# Editing an antibody Fv against an avian C-type lectin domain

The target is a C-type lectin domain-containing protein from Neognathae, possibly represented here by a single domain. Its binding site combines a largely hydrophobic strand surface with loops bearing polar, acidic and nonpolar side chains.

Target sequence: MDQSRKGCSCPHCPEQWVTYRESCYFFSQEKKDWNSSQESCWAQGAHLLVISNTSEIAGLLPEDAHQISLIGLQNRTGSGWTWEDGSKLSGQKVLSNTLVQKCAVLLEGAIHASSCEVFAPRICEKSLQ

Starting Fv: VH: QVQLQESGPGLVKPSETLSLTCTVSGFSVSDHDLHWVRQAPGKGLEWLGVILLSGITLYNTPFTSRLTISVDTSKNQFSLKLSSVTAADTAVYYCARSIDTYFDHWGQGTLVTVSS VL: EIVLTQSPDFQSVTPKEKVTITCRASQSVGKFLHWYQQKPDQSPKLLIKHASELQSGIPSRFSGSGSGTDFTLTINSLEAEDAATYYCQQDLLFRSTFGQGTKLEIK

Co-folded model of the target and the binder:
Amino acid sequence: MDQSRKGCSCPHCPEQWVTYRESCYFFSQEKKDWNSSQESCWAQGAHLLVISNTSEIAGLLPEDAHQISLIGLQNRTGSGWTWEDGSKLSGQKVLSNTLVQKCAVLLEGAIHASSCEVFAPRICEKSLQ
Amino acid sequence: QVQLQESGPGLVKPSETLSLTCTVSGFSVSDHDLHWVRQAPGKGLEWLGVILLSGITLYNTPFTSRLTISVDTSKNQFSLKLSSVTAADTAVYYCARSIDTYFDHWGQGTLVTVSS
Amino acid sequence: EIVLTQSPDFQSVTPKEKVTITCRASQSVGKFLHWYQQKPDQSPKLLIKHASELQSGIPSRFSGSGSGTDFTLTINSLEAEDAATYYCQQDLLFRSTFGQGTKLEIK
Repeated sequence: MDQSRKGCSCPHCPEQWVTYRESCYFFSQEKKDWNSSQESCWAQGAHLLVISNTSEIAGLLPEDAHQISLIGLQNRTGSGWTWEDGSKLSGQKVLSNTLVQKCAVLLEGAIHASSCEVFAPRICEKSLQ
Repeated sequence: QVQLQESGPGLVKPSETLSLTCTVSGFSVSDHDLHWVRQAPGKGLEWLGVILLSGITLYNTPFTSRLTISVDTSKNQFSLKLSSVTAADTAVYYCARSIDTYFDHWGQGTLVTVSS
Repeated sequence: EIVLTQSPDFQSVTPKEKVTITCRASQSVGKFLHWYQQKPDQSPKLLIKHASELQSGIPSRFSGSGSGTDFTLTINSLEAEDAATYYCQQDLLFRSTFGQGTKLEIK
């Protein structure tokens, strides 16, 4: 039966979201600061991007090579760089020699430190479930 | 002691390419974000572009079609090429490095005159 | 693009007076606004970083304040050597911009 191969009721991402492995990703063009960006992701049942491994970075490059996107990574007093799910950096490098910029952006596959006050696009992520 | 020094021709003909090199000492070009800034006579500072730690280049919008910034790690240098120059490109050109979003060290600047 | 607008463009000032120069950003830059002094035929010199932090070696008569979009550079008791052009600068999204400059002359 060809229908069982086509008619799978598998979870899928909402319209305008990108599917990659077991997650859905939304590349917002709306510019907000970090806190407002996180709230915007929450309103869609998502959170700012949490990068689990380097292959996820490669799959998430924006169409615009120069687009800068806020992600769910902050440098917290006492804890250092920590993802919004509570995990620490693992194999990723935050490019910047700064102790004063506490948020991060993704630019052309690299993680750069940024101000939390910058108005920038964002990447939201949620699970396929 | 951190130092940056610009070098290149002081006179360039219209329609040709302006080429400058910044030689750095006291740090590696691969360890900092590196910028070009210019200043036309009697005018303010104009940011031209940057080469980031990652190797990504970003250019000020009016220059995106004419400007190339590159790095030569083996010589500890980075360079600027500005194509199709006109008299409006006559300026003092500075190289600089940034840390924590500010420019902590600047070259001495080099005057480039575009004259037919 | 983040546009920085300085005020005034030019000011003639008597020594020992207090001088205030403002910089307004077209969008918030938080505390990431920096001030430079440039004397004739010299490279710019960093005065104030992160809105209010005095750079090492800069006289204490210089101070900075502000956050978000409105910033001020203050020179308490101006000295003759402070005749220069002053610039504000930001680099929040890796694309740096400068204010148009404020020229101070001593009378």

All structures and binding changes are computational predictions, not experimental observations. Numbering runs sequentially along each chain. Binder residues are marked VH or VL, and each candidate is compared with the parent sequence, the best design so far.

## VL p.Phe94Ser

VL Phe94, in CDR-L3, rests against target Ile68, Val105 and His112. If the binder is given serine here, it is predicted to bind far worse. The variant cannot be placed reliably on the target, plausibly because a small polar group cannot cover this hydrophobic patch.

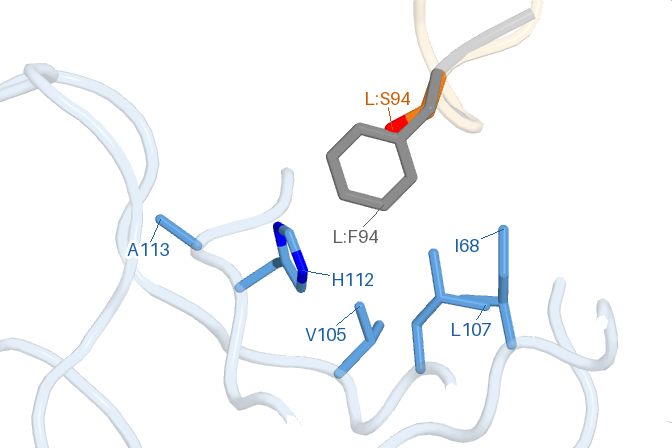
VL p.Phe94Ser is laid onto the parent pose near target Ile68, Val105 and His112, with the old side chain gray, the new one orange and target residues blue. The close-ups each come from a single predicted structure, whose polar contacts are dashed; the text goes by what most predictions agree on, which may be fewer bonds.

## VH p.Val29Ala / VL p.Gly30Ala

Alanine replaces VH Val29, which has no steady target contact, and VL Gly30, which grazes target Glu117. Set against the parent sequence, this variant is a stronger predicted binder, and both edits are kept. VL Ala30 packs against Glu117, while VL Phe32 leaves target Gln101. The added methyl group may improve the fit, but neither edit is tested alone.

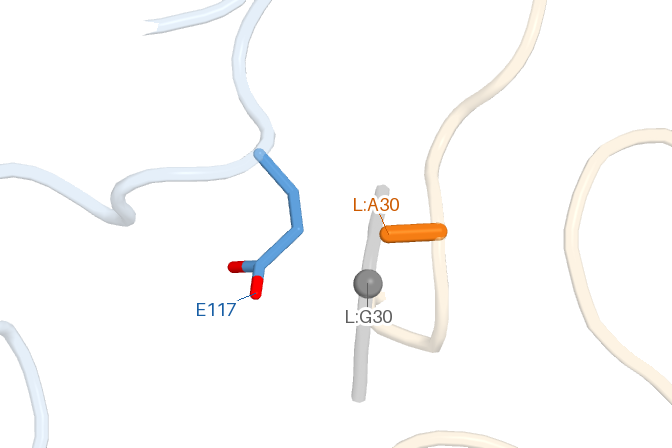
VL p.Gly30Ala is shown beside target Glu117.

## VL p.Asp91Leu

VL Asp91, in CDR-L3, makes no steady target contact. For the leucine variant, predicted affinity improves, and the edit is carried forward. The leucine also stays off the target, but VH His32 gains a hydrogen bond to target Asn97, and VH Asp100 and VL His50 settle against target Val100. VH Leu52 loses its packing on target His112. Removing the charge may help indirectly by repositioning neighboring loops.

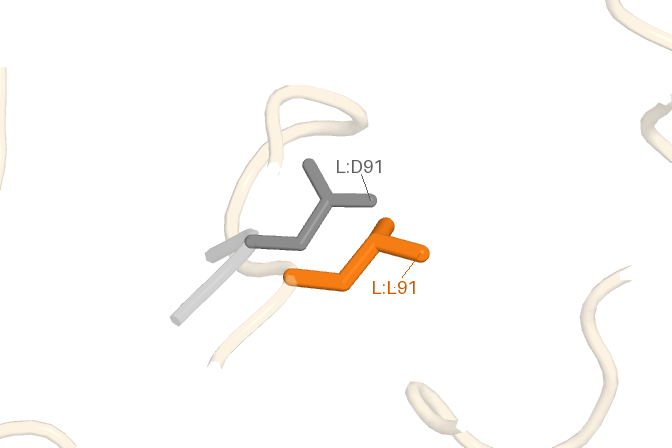
VL p.Asp91Leu is shown with no target residue close enough to draw.

## VH p.Leu34Val

VH Leu34, in CDR-H1, does not engage the target. Given the shorter valine, the binder is predicted to bind worse. Valine makes no contact either, but VH Asp100 gives up its hydrogen bond and packing with target Thr98 and bonds to target Gln101. Altered support beneath the loops may explain the decline, despite some packing gained elsewhere.

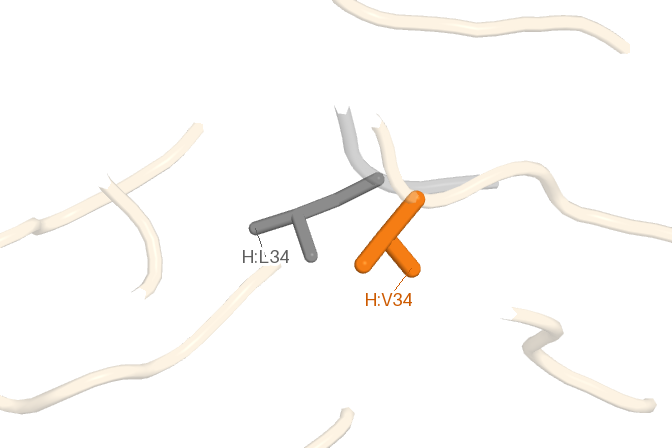
VH p.Leu34Val is shown with no target residue in drawing range.

## VH p.Ile56Leu / VL p.Ala30Gly/p.Phe32Asn/p.Phe94Leu

VH Ile56 lies against target Leu107 and Glu108, VL Ala30 against target Glu117, and VL Phe32 against target Ser115. VL Phe94 covers target Ile68, Val105, Leu107 and His112. The variant replacing them is predicted to be a much weaker binder than the parent sequence. VH Leu56 preserves its contacts, but VL Gly30 and VL Asn32 only brush their partners, and VL Leu94 retains just His112. Thinner VL packing is the likely cause.

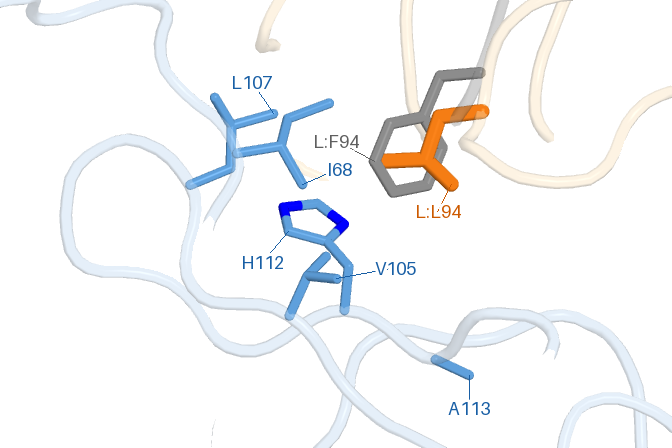
VL p.Phe94Leu is shown with target Ile68, Val105, Leu107 and His112.

## VL p.Phe32Met/p.Phe94Pro

These edits remove the rings that meet target Ser115 and the hydrophobic patch, respectively. For this variant, predicted affinity declines sharply. No dependable binding orientation emerges. Proline may distort CDR-L3 as well as uncover the patch, although its share of the loss is not isolated.

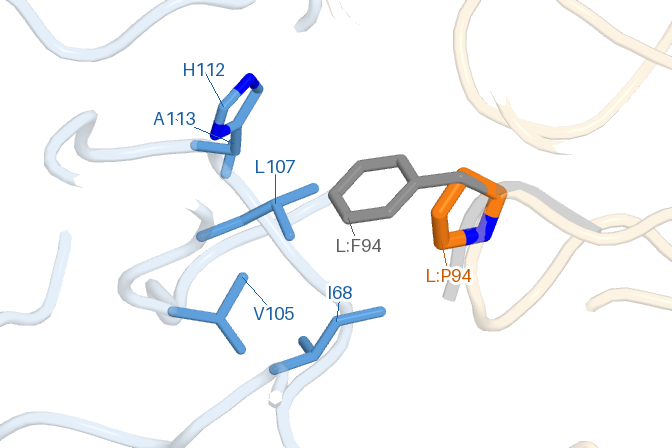
VL p.Phe94Pro is overlaid on the parent pose near target Ile68, Val105 and His112.

## VH p.Leu58His/p.Ile99Thr / VL p.Leu93Tyr/p.Phe94Ile

VH Leu58 and VH Ile99 lightly touch target Leu107 and Asn97, respectively. VL Leu93 contacts target Ile68, Val118 and Ala120, beside the patch under VL Phe94. With these residues replaced, the binder is expected to bind far worse. Its placement is too uncertain to assign contacts. Bulky tyrosine next to branched isoleucine may fit the nonpolar surface poorly.

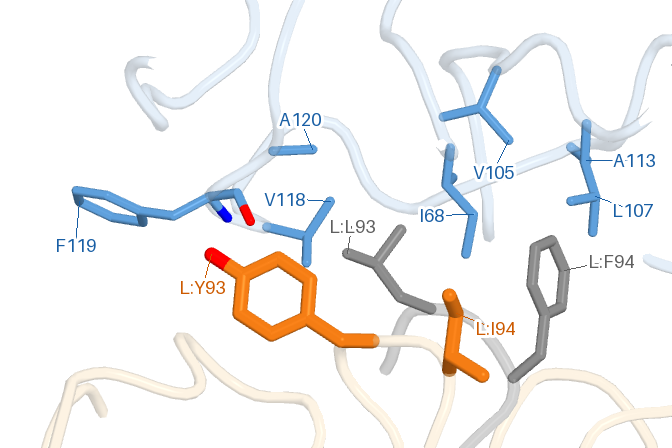
VL p.Leu93Tyr/p.Phe94Ile is laid onto the parent pose near target Ile68, Val105, Val118 and Ala120.

## VH p.Ile56Leu/p.Asp100Ala

VH Ile56 meets target Leu107 and Glu108, while VH Asp100, in CDR-H3, hydrogen bonds to target Thr98 and packs against it and target Val100. Set against the parent sequence, this variant is a much weaker predicted binder, with no reliable pose. Because VH Leu56 keeps its contacts in an earlier candidate, loss of the aspartate's polar anchor is the likelier cause.

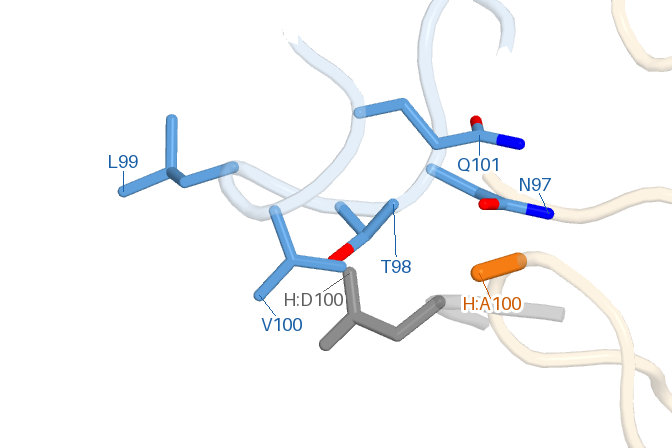
VH p.Asp100Ala is shown with target Asn97, Thr98, Val100 and Gln101.

## VH p.Ile99His

VH Ile99, in CDR-H3, only skims target Asn97. For the histidine variant, computed affinity declines. The new ring barely reaches target Asn97 and Thr98, which lose their hydrogen bonds with VH His32 and VH Asp100. VL His50 also leaves target Val100. In this parent sequence, histidine appears to disturb its neighbors without replacing their bonds.

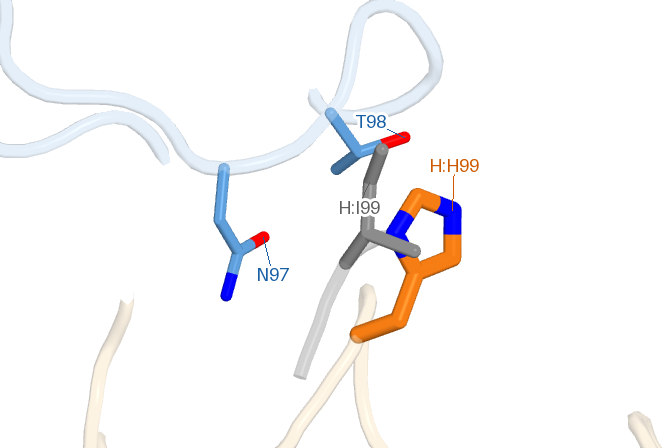
VH p.Ile99His is shown beside target Asn97 and Thr98.

## VL p.Phe32Met/p.Phe94Leu

Flexible nonpolar side chains replace the rings on target Ser115 and the hydrophobic patch. Given these edits, the binder is predicted to bind far worse. VL Met32 still meets Ser115, but VL Leu94 only grazes target Leu107 and His112, and the VH hydrogen bonds around target Asn97 rearrange. Poor coverage of the patch probably contributes.

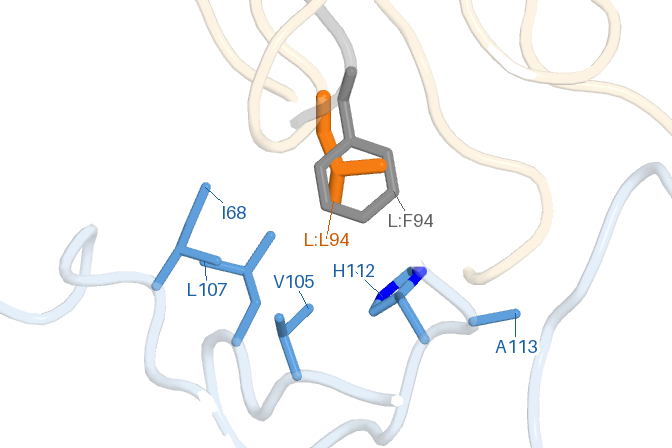
VL p.Phe94Leu is shown among target Ile68, Val105, Leu107 and His112.

## VL p.Phe94Leu

Here the only change is to the ring spanning target Ile68, Val105, Leu107 and His112. The leucine variant is a weaker predicted binder than the parent sequence. VL Leu94 holds Ile68 and His112 but loses the other partners, suggesting that the patch needs breadth as well as hydrophobicity. The larger predicted declines in combinations containing this edit imply that the accompanying edits carry a further cost.

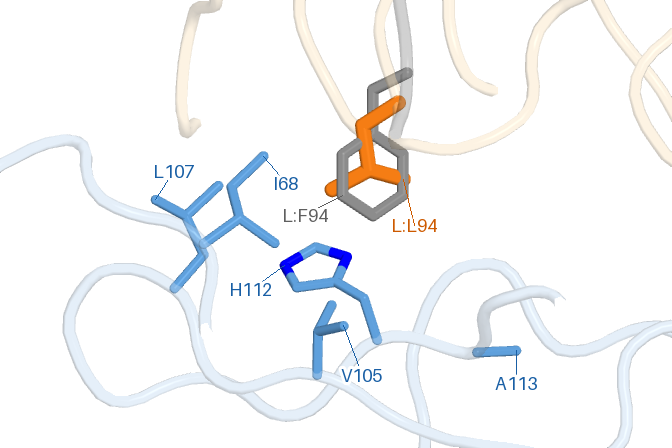
VL p.Phe94Leu is shown facing target Ile68, Val105, Leu107 and His112.

## VH p.Asp100Leu / VL p.Phe32Thr/p.Leu92Tyr/p.Phe94Thr

VH Asp100 engages target Thr98 and Val100, VL Phe32 target Ser115, VL Leu92 target Val118, and VL Phe94 the hydrophobic patch. For this variant, predicted affinity falls steeply, and the complex cannot be modelled with confidence. Leucine cannot supply the aspartate's side-chain hydrogen bond and threonines offer little nonpolar surface, so several losses may combine.

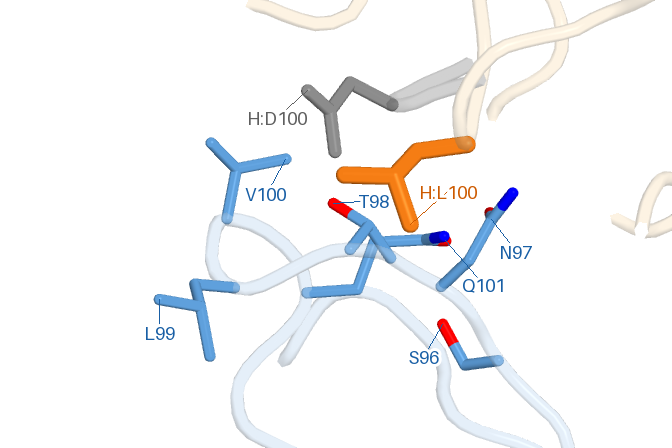
VH p.Asp100Leu is overlaid on the parent pose near target Thr98, Val100 and Gln101.

## VH p.Asp31Gln/p.Leu52Asn/p.Ile56Gly / VL p.Phe94Tyr

VH Asp31 brushes target Asn97, and VH Leu52 brushes target Leu107 and His112. VH Ile56 rests on target Leu107 and Glu108, and VL Phe94 on the adjoining patch. With these edits, the binder is expected to bind far worse. No trustworthy pose results. Stripping nonpolar side chains from CDR-H2 or burying tyrosine's hydroxyl could each be responsible.

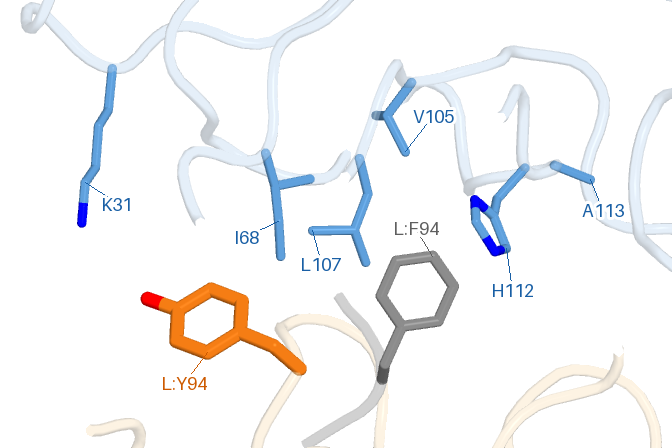
VL p.Phe94Tyr is laid onto the parent pose near target Lys31, Ile68, Val105 and His112.

## VH p.His32Tyr/p.Thr101Asp / VL p.Lys31Arg/p.Leu92Ile

VH His32 hydrogen bonds to target Asn97, VH Thr101 contacts target Gln101, and VL Leu92 contacts target Val118. VL Lys31 has no steady partner. Set against the parent sequence, the variant is a stronger predicted binder, and all its edits are kept.

VH Tyr32 packs against Asn97 and VL Ile92 retains Val118, while VH Asp101 and VL Arg31 make no steady contact. VH Asp100 switches its hydrogen bond from target Thr98 to Gln101, VH Leu52 regains target His112, and VL Phe32 takes over target Glu117 from VL Ala30. Similar shifts accompany the decline with VH p.Leu34Val, so the contacts do not readily explain the gain.

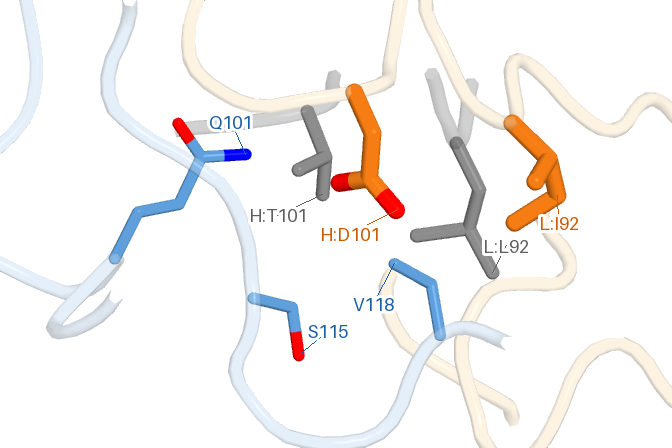
VL p.Leu92Ile and VH p.Thr101Asp are shown with target Gln101, Ser115 and Val118.

## VH p.Ser30Thr/p.Leu34Val/p.Gly55Arg/p.Ile99His

Of the residues replaced, only VH Ile99 reaches the target, touching Asn97 lightly. For this variant, predicted affinity improves, and it becomes the parent sequence. VH His99 hydrogen bonds to the backbone of target Asn97 and packs against target Thr98, while the other new residues make no steady contact. VL Arg31 gains a salt bridge with target Glu117, and VH Asp100 releases target Val100.

The new polar contacts may account for the gain. VH p.Leu34Val and VH p.Ile99His are each predicted to be unfavorable alone in the earlier parent sequence, so their effects may depend on surrounding edits.

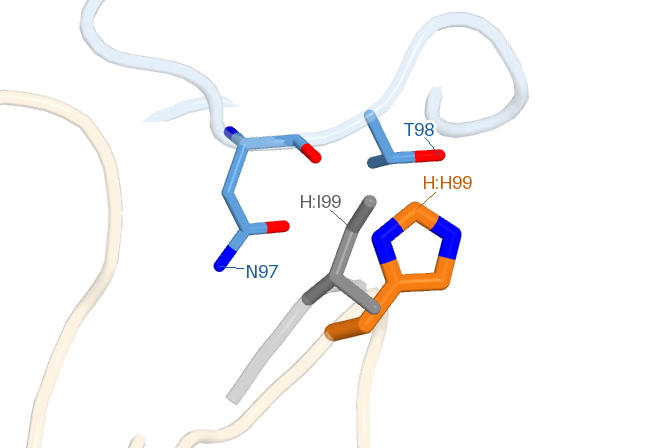
VH p.Ile99His is shown with target Asn97 and Thr98.

## VH p.Ser98Asp / VL p.Phe32Met

VH Ser98 bonds through its backbone to target Asn97, and VL Phe32 now spans target Ser115, Glu117 and Val118. Given these edits, the binder is predicted to bind about as well as before, and the parent sequence stays. VH Asp98 preserves the backbone bond, whereas VL Met32 only grazes Ser115. Contacts gained elsewhere, including a hydrogen bond from VH Asp101 to target Gln101, may offset the lost packing.

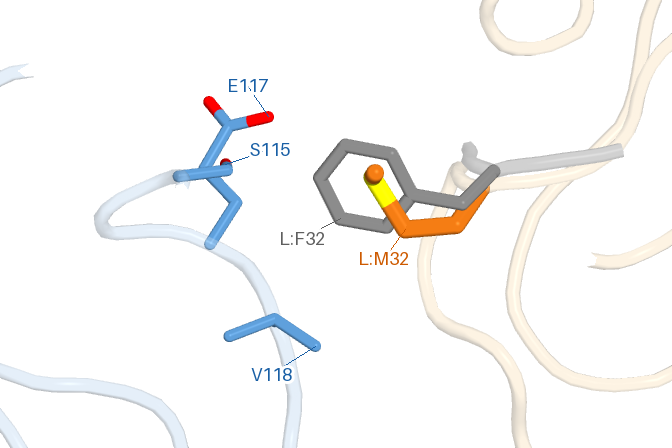
VL p.Phe32Met is shown beside target Ser115, Glu117 and Val118.

## The resulting Fv

The best design carries VH p.Val29Ala/p.Ser30Thr/p.His32Tyr/p.Leu34Val/p.Gly55Arg/p.Ile99His/p.Thr101Asp and VL p.Gly30Ala/p.Lys31Arg/p.Asp91Leu/p.Leu92Ile. It is predicted to bind far better than the starting Fv, with a confidently modelled interface.

Final Fv: VH: QVQLQESGPGLVKPSETLSLTCTVSGFSATDYDVHWVRQAPGKGLEWLGVILLSRITLYNTPFTSRLTISVDTSKNQFSLKLSSVTAADTAVYYCARSHDDYFDHWGQGTLVTVSS VL: EIVLTQSPDFQSVTPKEKVTITCRASQSVARFLHWYQQKPDQSPKLLIKHASELQSGIPSRFSGSGSGTDFTLTINSLEAEDAATYYCQQLILFRSTFGQGTKLEIK

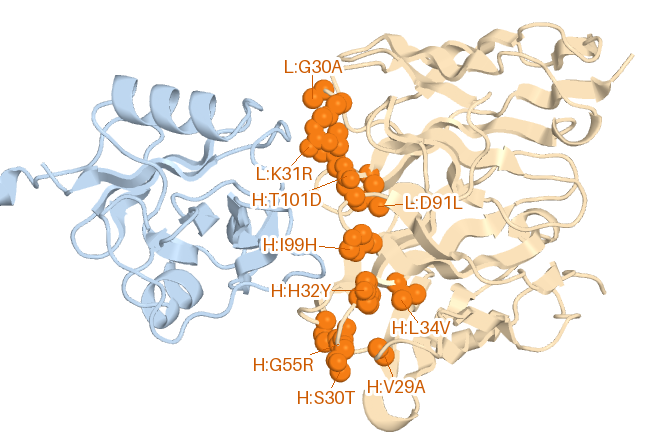
The final complex shows the target in pale blue, the binder in pale orange and side chains differing from the start as orange spheres.

## What the target wants from a binder

The predictions favor phenylalanine at VL 94, over target Ile68, Val105 and His112. Beside it, the best design sets aliphatic side chains at VL 92 and 93 against target Val118, a ring at VL 32 over target Ser115, and arginine at VL 31 opposite target Glu117. Nonpolar VH Leu52 and VH Ile56 cover target His112 and Leu107.

Along the target loop from Asn97 to Gln101, the predictions favor hydrogen bonding from CDR-H3: the backbone at VH 98, aspartate at VH 100 and, in a suitable background, histidine at VH 99. Behind the interface, they favor leucine over aspartate at VL 91.

They argue most consistently against replacing VL Phe94, even with leucine. Combined edits also suggest avoiding nonpolar residues at VH 100 and small polar residues at VL 32.